Q: The target is the protein component of ribonuclease P from Taylorella: MLSNEESSFSKRVRLLNPSEFDQVFKKRMIKRGVFLTLHYSKNDFDYPRLGLVIAKKFFKKAVQRNAIKRILREEFRVRKLQLSSNDYVFRAHKALPPMTLTELKRITKTDVLDLFNRIERNDK

The starting binder is a nanobody, numbered sequentially rather than by an antibody scheme: QVQLVESGGGLVQAGGSLRLSCAASGFTGPIYLSAWYRQAPGKEREWVAAITSSNGETKYADSVKGRFTISRDNAKNTVYLQMNSLKPEDTAVYYCYVISRGAYWGQGTQVTVSA

In silico complex, binder last:
């Protein structure tokens, strides 16, 4: 168990530049949830990586976008040892009705868990 | 299998009232949010009202505030839209929308408000 990496989100597991994101999107391996789409492709590392695209056009308030991103990073972190060596990109694909931040967090967590579970079932 | 069944639509004169119902069944997880949308002929579907499950907080589009009330009966797993002081511009197909493990739409119910 990697105790220091358990408590933090390492830069080496993040997609940082546009070309990395484009490579994942080009593979067209996609699962759609309530408001998130999970794109994925096999990478050349022996560990999974994470990219996030939470556009302001769908979530105007920074507190909303940050809450979504925090949940995505945490759910990735706790599943890292079980995930295949893919690059994973979560992308918001639509806005939601107005709601409390509490409900947004609950919906986000449920959407993330469902998306990861569906990919795990498809992996042989 | 998830089902959302709207009812309560119809023809009503301006100034009148209708109560829409959306009975939900087949959900395997919690419902986080229920909402109503509407679509007038030639227009895009627009949000009308929402209710959150965690605290029952309601939100309304400006065009219906003070006239429409969304509510939920948790025992019946049913969401309502009480529509008062109806206007001809409220004429639309009204859709129930529920967020749970997924997002689900009803088939819609027609509301027609005559002058």
């Amino acid at each position: 168990m990697l105790s220091n990496e358990e408590s933090s989100f390492s830069k080496r597991v993040r997609l940082l530049n546009p070309s990395e994101f484009d490579q994942v999107f080009k593979k067209r391996m996609i699962k759609r949830g309530v408001f998130l789409t999970l794109h994925y492709s096999k990478n050349d590392f022996d560990y999974p990586r994470l990219g996030l695209v939470i556009a302001k056009k769908f979530f105007k308030k920074a507190v909303q976008r940050n809450a979504i991103k925090r949940i995505l990073r945490e759910e990735f972190r706790v599943r890292k040892l079980q995930l295949s060596s893919n690059d994973y990109v979560f992308r918001a694909h639509k806005a939601l009705p107005p709601m409390t931040l509490t409900e947004l967090k609950r919906i986000t967590k449920t959407d993330v868990l469902d998306l990861f579970n569906r990919i795990e079932r498809n992996d042989k | 299998q998830v089902q959302l069944v709207e009812s309560g639509g119809g023809l009503v004169q301006a100034g009148g009232s209708l109560r829409l119902s959306c009975a939900a069944s087949g959900f395997t997880g919690p419902i986080y949010l229920s909402a109503w949308y509407r679509q007038a002929p030639g227009k895009e579907r627009e949000w009308v009202a929402a209710i959150t499950s965690s605290n029952g907080e309601t939100k309304y589009a400006d065009s219906v505030k003070g006239r429409f009330t969304i509510s939920r009966d948790n025992a019946k797993n049913t969401v309502y839209l009480q529509m008062n002081s109806l206007k001809p511009e409220d004429t639309a197909v009204y859709y129930c929308y529920v967020i749970s493990r997924g997002a689900y739409w009803g088939q819609g119910t027609q509301v027609t408000v005559s002058a």

How does it sit on the target?

A: All structures and binding effects here are computed, not measured. The nanobody covers a target helix and the loop before it. On the helix, binder Tyr32 lies against Arg106, Ile107 and Thr110, while binder Ser54 hydrogen-bonds to Glu103. The target loop's Pro97, Pro98 and Met99 meet binder Leu33, Tyr37, Trp47, Thr52, Lys59 and Tyr97. In CDR3, binder Ile99 and Ala103 touch target Val34.

Q: The opening round makes the binder substitutions S54K/E57L/I99M/S100D. What happens?

A: The variant ranks far worse than the start and cannot be placed reliably. It replaces the serine that bonds to target Glu103 and the isoleucine resting on target Val34 and Ile107. Those changes may matter most, since binder Glu57 and Ser100 only graze the target, but none is isolated.

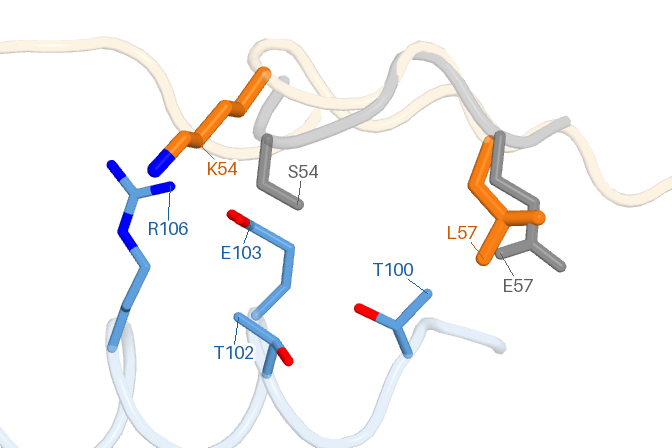
S54K and E57L are overlaid on the earlier pose near target Thr100 and Glu103, with old side chains gray, new ones orange and target residues blue. These views use one predicted model apiece and draw its polar contacts as dashes; the description keeps to bonds found in a majority of the models.

Q: What about S54D alone?

A: It brings a large predicted loss, with no dependable binding pose. Binder Ser54 makes both backbone and side-chain hydrogen bonds to target Glu103. Aspartate removes the hydroxyl donor and puts a negative charge beside that glutamate, which probably repels it.

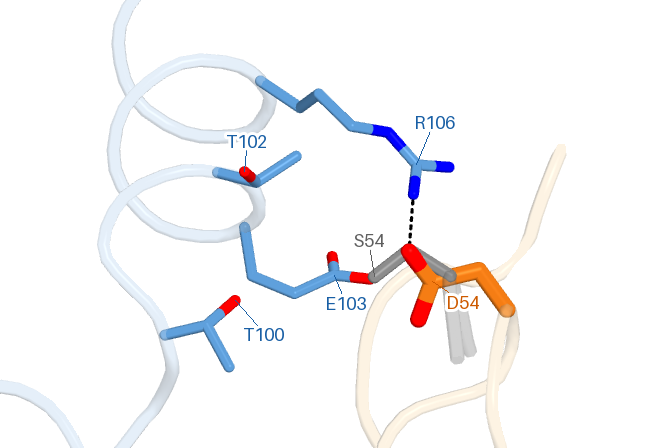
S54D is shown with target Thr100, Thr102, Glu103 and Arg106.

Q: How does G29F fare?

A: It is predicted to bind more tightly and becomes the best design so far. Binder Gly29, in CDR1, has no stable contact, whereas phenylalanine reaches target Thr110. The ring plausibly helps by covering more of the helix surface.

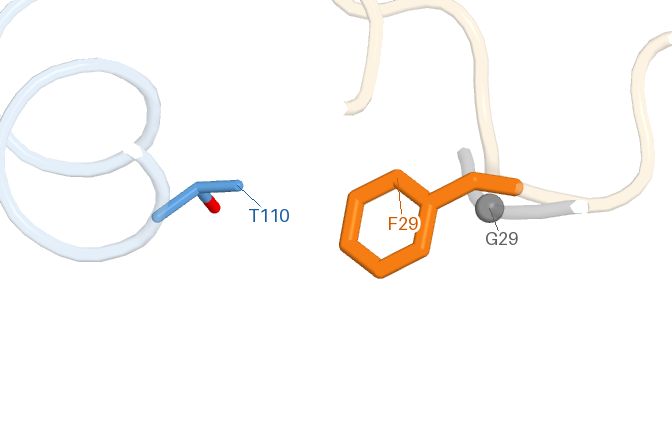
G29F is shown beside target Thr110.

Q: Building on that, what does F29H/T52S/R101H/A103G do?

A: The predicted effect is strongly negative, and the placement becomes uncertain. All four binder residues have partners beforehand: Phe29 touches target Thr110, Thr52 touches target Glu103, Ala103 touches target Val34, and Arg101 forms a salt bridge with target Asp114. Smaller side chains and a mostly neutral histidine in place of arginine could weaken several contacts at once.

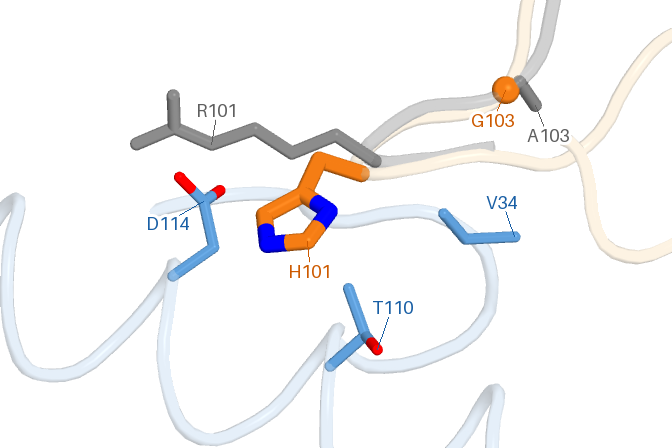
R101H and A103G appear with target Val34, Thr110 and Asp114.

Q: And T52L, in CDR2?

A: This variant is predicted to bind more weakly than the G29F design. Binder Thr52 rests against target Glu103, while leucine leans on target Met99 instead. Leucine suits methionine chemically, but here that contact apparently fails to make up for the one given up.

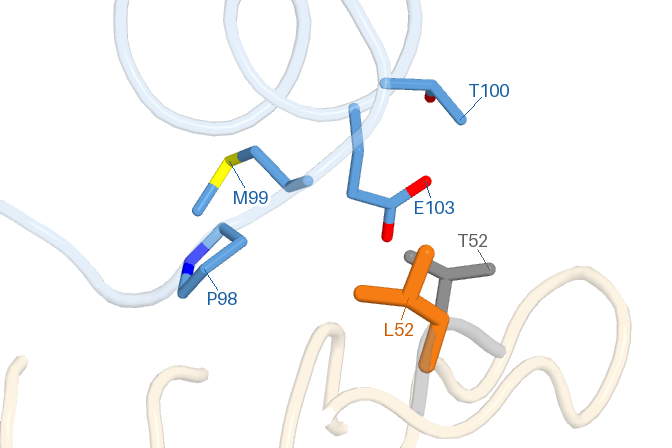
T52L is shown among target Pro98, Met99, Thr100 and Glu103.

Q: What comes of F29Y/S54K?

A: A large predicted loss, without a trustworthy pose. Tyrosine adds a hydroxyl to the ring on target Thr110, and lysine replaces the serine bonded to target Glu103. Opposite charges look attractive, but lysine may be too long for this close contact. The round cannot separate the two substitutions.

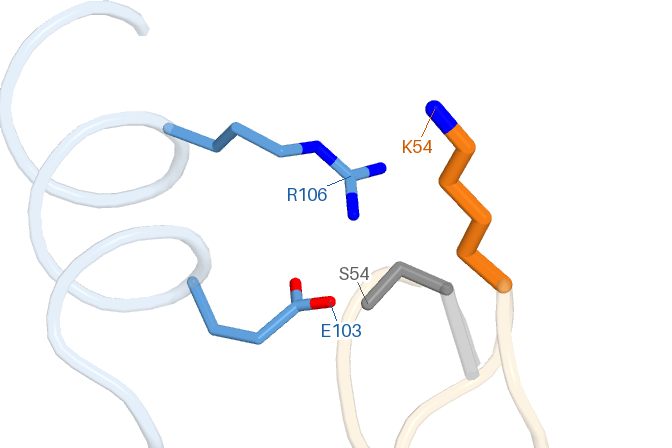
S54K appears beside target Glu103 and Arg106.

Q: How does T52H compare with the best design so far?

A: It ranks far worse. Binder Thr52 sits against target Glu103, and with histidine no reliable complex emerges. The bulkier, rigid ring may fit poorly in that space.

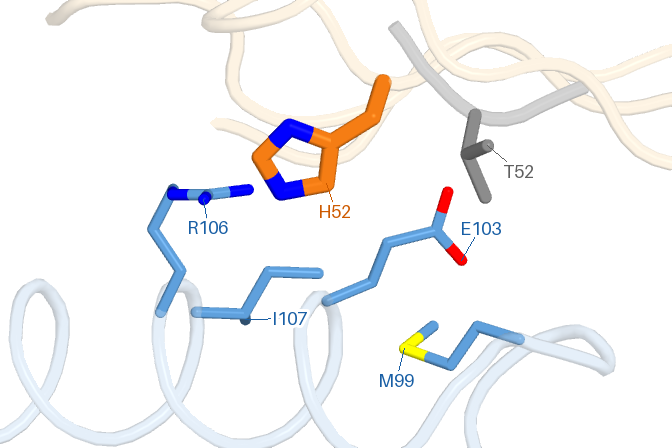
T52H is shown with target Met99, Glu103, Arg106 and Ile107.

Q: The next round is F29D/L33G/S54R/K59R. What is its effect?

A: Strongly negative in the prediction, which leaves the pose unresolved. Binder Phe29 no longer offers a ring to target Thr110, and glycine removes the leucine side chain lying on target Pro97 and Met99. Arginines replace the partners of target Glu103 and Pro98. Lost nonpolar packing and added bulk could both contribute.

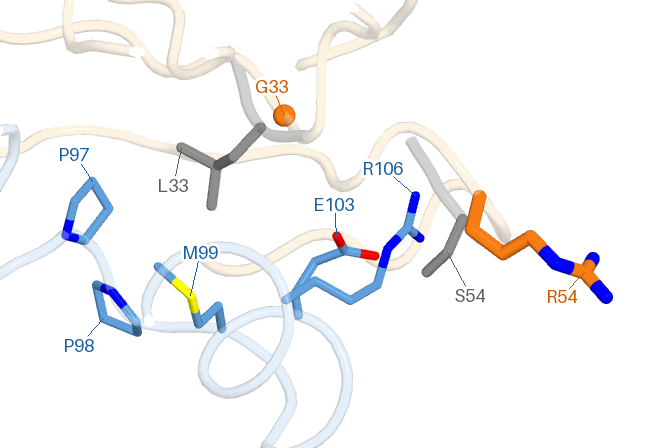
S54R and L33G are overlaid on the earlier pose near target Pro97, Met99 and Glu103.

Q: And F29L/L33A/A50G/Y97L?

A: It is predicted to bind far more weakly, with no convincing placement. Every substitution shrinks a side chain. Binder Leu33 and Tyr97 both touch target Pro97, binder Ala50 skims the two target prolines, and binder Phe29 meets target Thr110, so the combined trimming probably loosens the fit.

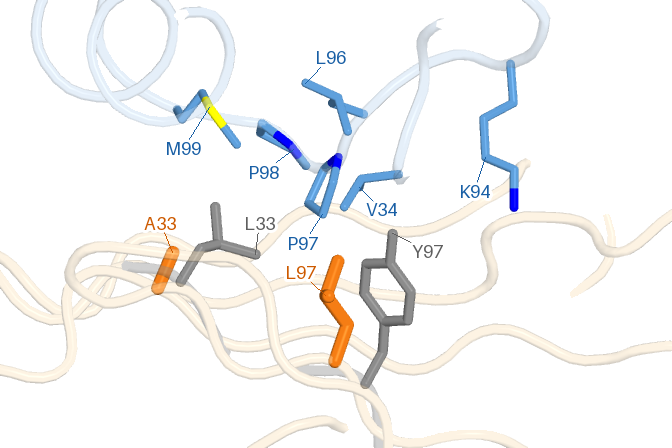
Y97L and L33A appear with target Val34, Lys94 and Leu96 through Met99.

Q: What does Y32H/L33Y/E57S/A103D do to the G29F design?

A: It gives a predicted gain, and all four substitutions carry forward. Binder Tyr33 keeps leucine's contacts with target Pro97 and Met99 and adds a hydrogen bond to the backbone of target Pro98. Binder Asp103 stays against target Val34 and forms a salt bridge with target Lys94. Binder His32 still touches target Arg106 and Ile107 and hydrogen-bonds to Thr110, though it no longer packs there.

Binder Ser57 gives up the contact with target Thr100, and binder Tyr37, Trp47 and Tyr97 lose theirs with target Pro97. Meanwhile, binder Lys59 and Arg101 gain packing against target Met99 and Asp114, respectively. The new polar bonds may outweigh the losses, but no single substitution can be credited.

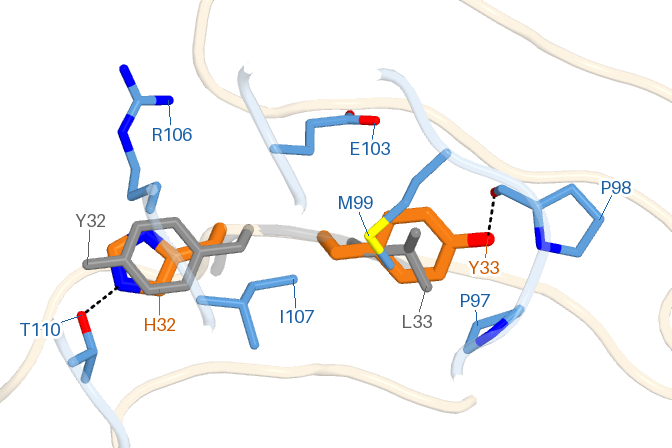
Y32H and L33Y are shown with target Pro97, Pro98, Met99, Arg106, Ile107 and Thr110.

Q: From there, how does T52R/I99M rank?

A: Far worse, and the complex cannot be modelled with confidence. In the best design so far, binder Thr52 touches and hydrogen-bonds to target Glu103, and binder Ile99 lies against target Val34 and Ile107. Arginine may crowd the first site, or flexible methionine may fill the second less well than branched isoleucine.

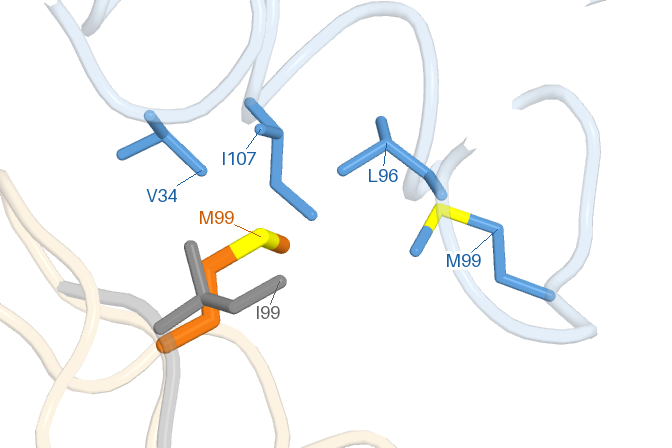
I99M is overlaid on the earlier pose near target Val34, Leu96, Met99 and Ile107.

Q: T52L comes up again, now on the design with His32 and Tyr33. What happens?

A: This time it is predicted to bind more tightly, and it is kept. Leucine gives up threonine's hydrogen bond but touches target Met99, Thr100 and Glu103, while binder Ser53 and Ser54 gain hydrogen bonds to that glutamate. Earlier, leucine reached Met99 at the expense of Glu103. The changed surroundings seem to let it have both, so a substitution's value can depend on its background.

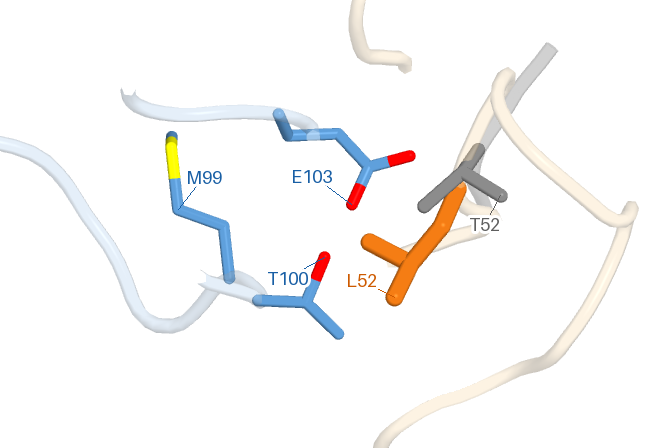
T52L appears with target Met99, Thr100 and Glu103.

Q: What about S34E/S53R?

A: The predicted effect is positive, making this the best design so far. Binder position 34 has no stable target contact before or after, and Arg53 only brushes target Glu103, where serine made a backbone hydrogen bond. Binder Trp47 regains target Pro97, but the contacts do not clearly explain the gain.

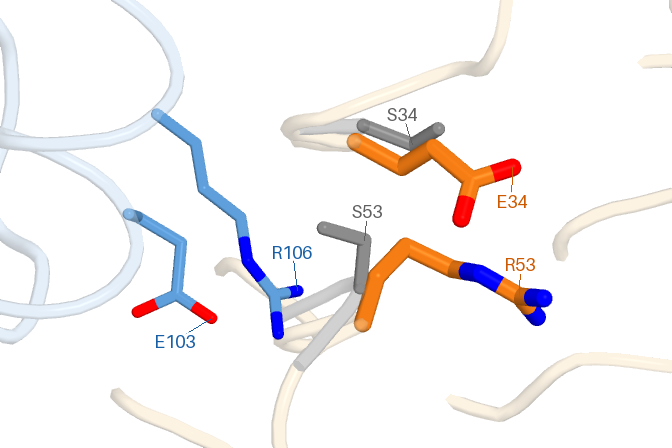
S53R and S34E are shown with target Glu103 and Arg106.

Q: How does Y33S do?

A: It causes a large predicted loss and leaves no reliable pose. Binder Tyr33 lies along target Pro97, Pro98 and Met99 and bonds to the Pro98 backbone. Serine also has a hydroxyl, but it lacks the ring and is presumably too short to reach that backbone.

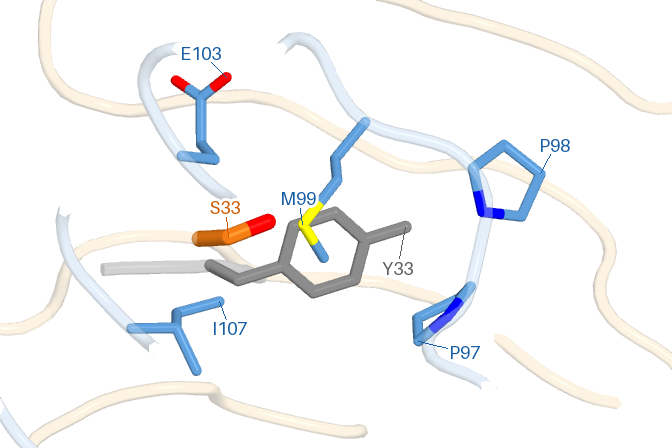
Y33S is overlaid on the earlier pose beside target Pro97, Pro98 and Met99.

Q: And L52V?

A: It ranks worse, so leucine stays. Both side chains touch target Glu103, but with valine, binder Ser54 loses its contact with target Thr102 and its backbone hydrogen bond to Glu103. Position 52 may therefore matter partly through how it positions the rest of CDR2.

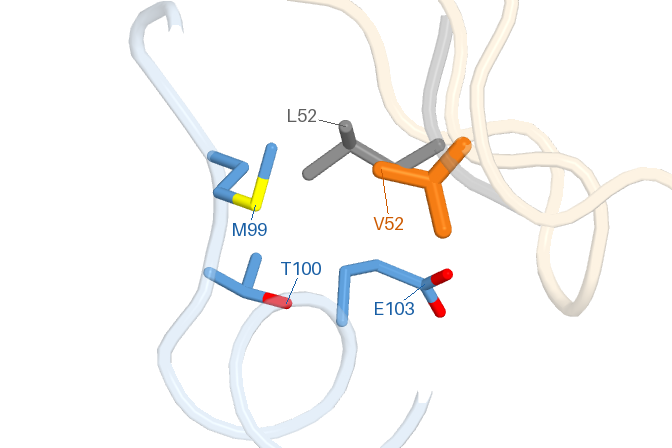
L52V is shown near target Met99, Thr100 and Glu103.

Q: What does Y33M give?

A: Weaker predicted binding. Methionine keeps target Pro97 and Met99 but loses both the packing and the hydrogen bond at Pro98. Binder Ser54 and Lys59 also lose touch with target Thr102 and Met99, respectively, although binder Tyr97 gains a hydrogen bond to target Lys94. The loss is milder than with serine, suggesting that nonpolar bulk does part of tyrosine's job.

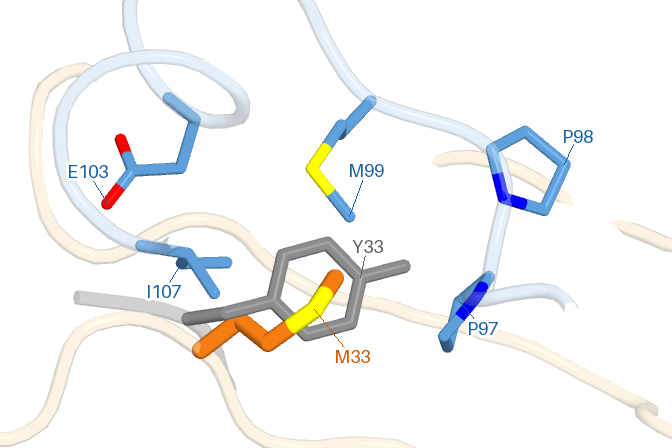
Y33M appears with target Pro97, Pro98 and Met99.

Q: Which design is best overall?

A: The one carrying G29F/Y32H/L33Y/S34E/T52L/S53R/E57S/A103D. It ranks far better than the start, and its interface is predicted with confidence.

Its sequence is: QVQLVESGGGLVQAGGSLRLSCAASGFTFPIHYEAWYRQAPGKEREWVAAILRSNGSTKYADSVKGRFTISRDNAKNTVYLQMNSLKPEDTAVYYCYVISRGDYWGQGTQVTVSA

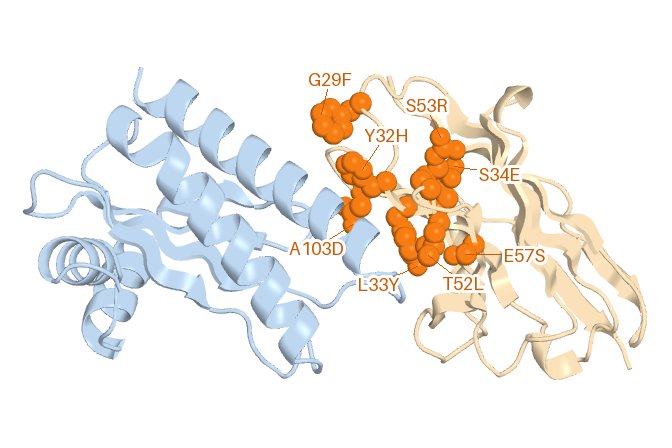
The final complex shows the target in pale blue and the binder in pale orange, with side chains that differ from the start as orange spheres.

Q: What does this target want from a binder?

A: The predictions favor tyrosine at binder position 33, with its ring along target Pro97 to Met99 and a hydrogen bond to the loop's backbone, supported by binder Trp47 and Lys59. At target Glu103 they favor a small hydrogen-bond donor, binder Ser54, with leucine at 52 once the surrounding substitutions are present. Along the helix, they favor binder Phe29 on target Thr110, and the best design keeps His32 against target Arg106 and Ile107 and Arg101 beside target Asp114. It also keeps nonpolar Ile99 on target Val34 and Ile107 and acidic Asp103 by target Lys94, though His32, Ile99, Arg101 and Asp103 are never tested alone.

The predictions argue against a small side chain at binder position 33, histidine or valine at 52, and aspartate at 54. Long, positively charged residues at 52 or 54 are also suspect despite the target glutamate nearby, although they appear only alongside other substitutions.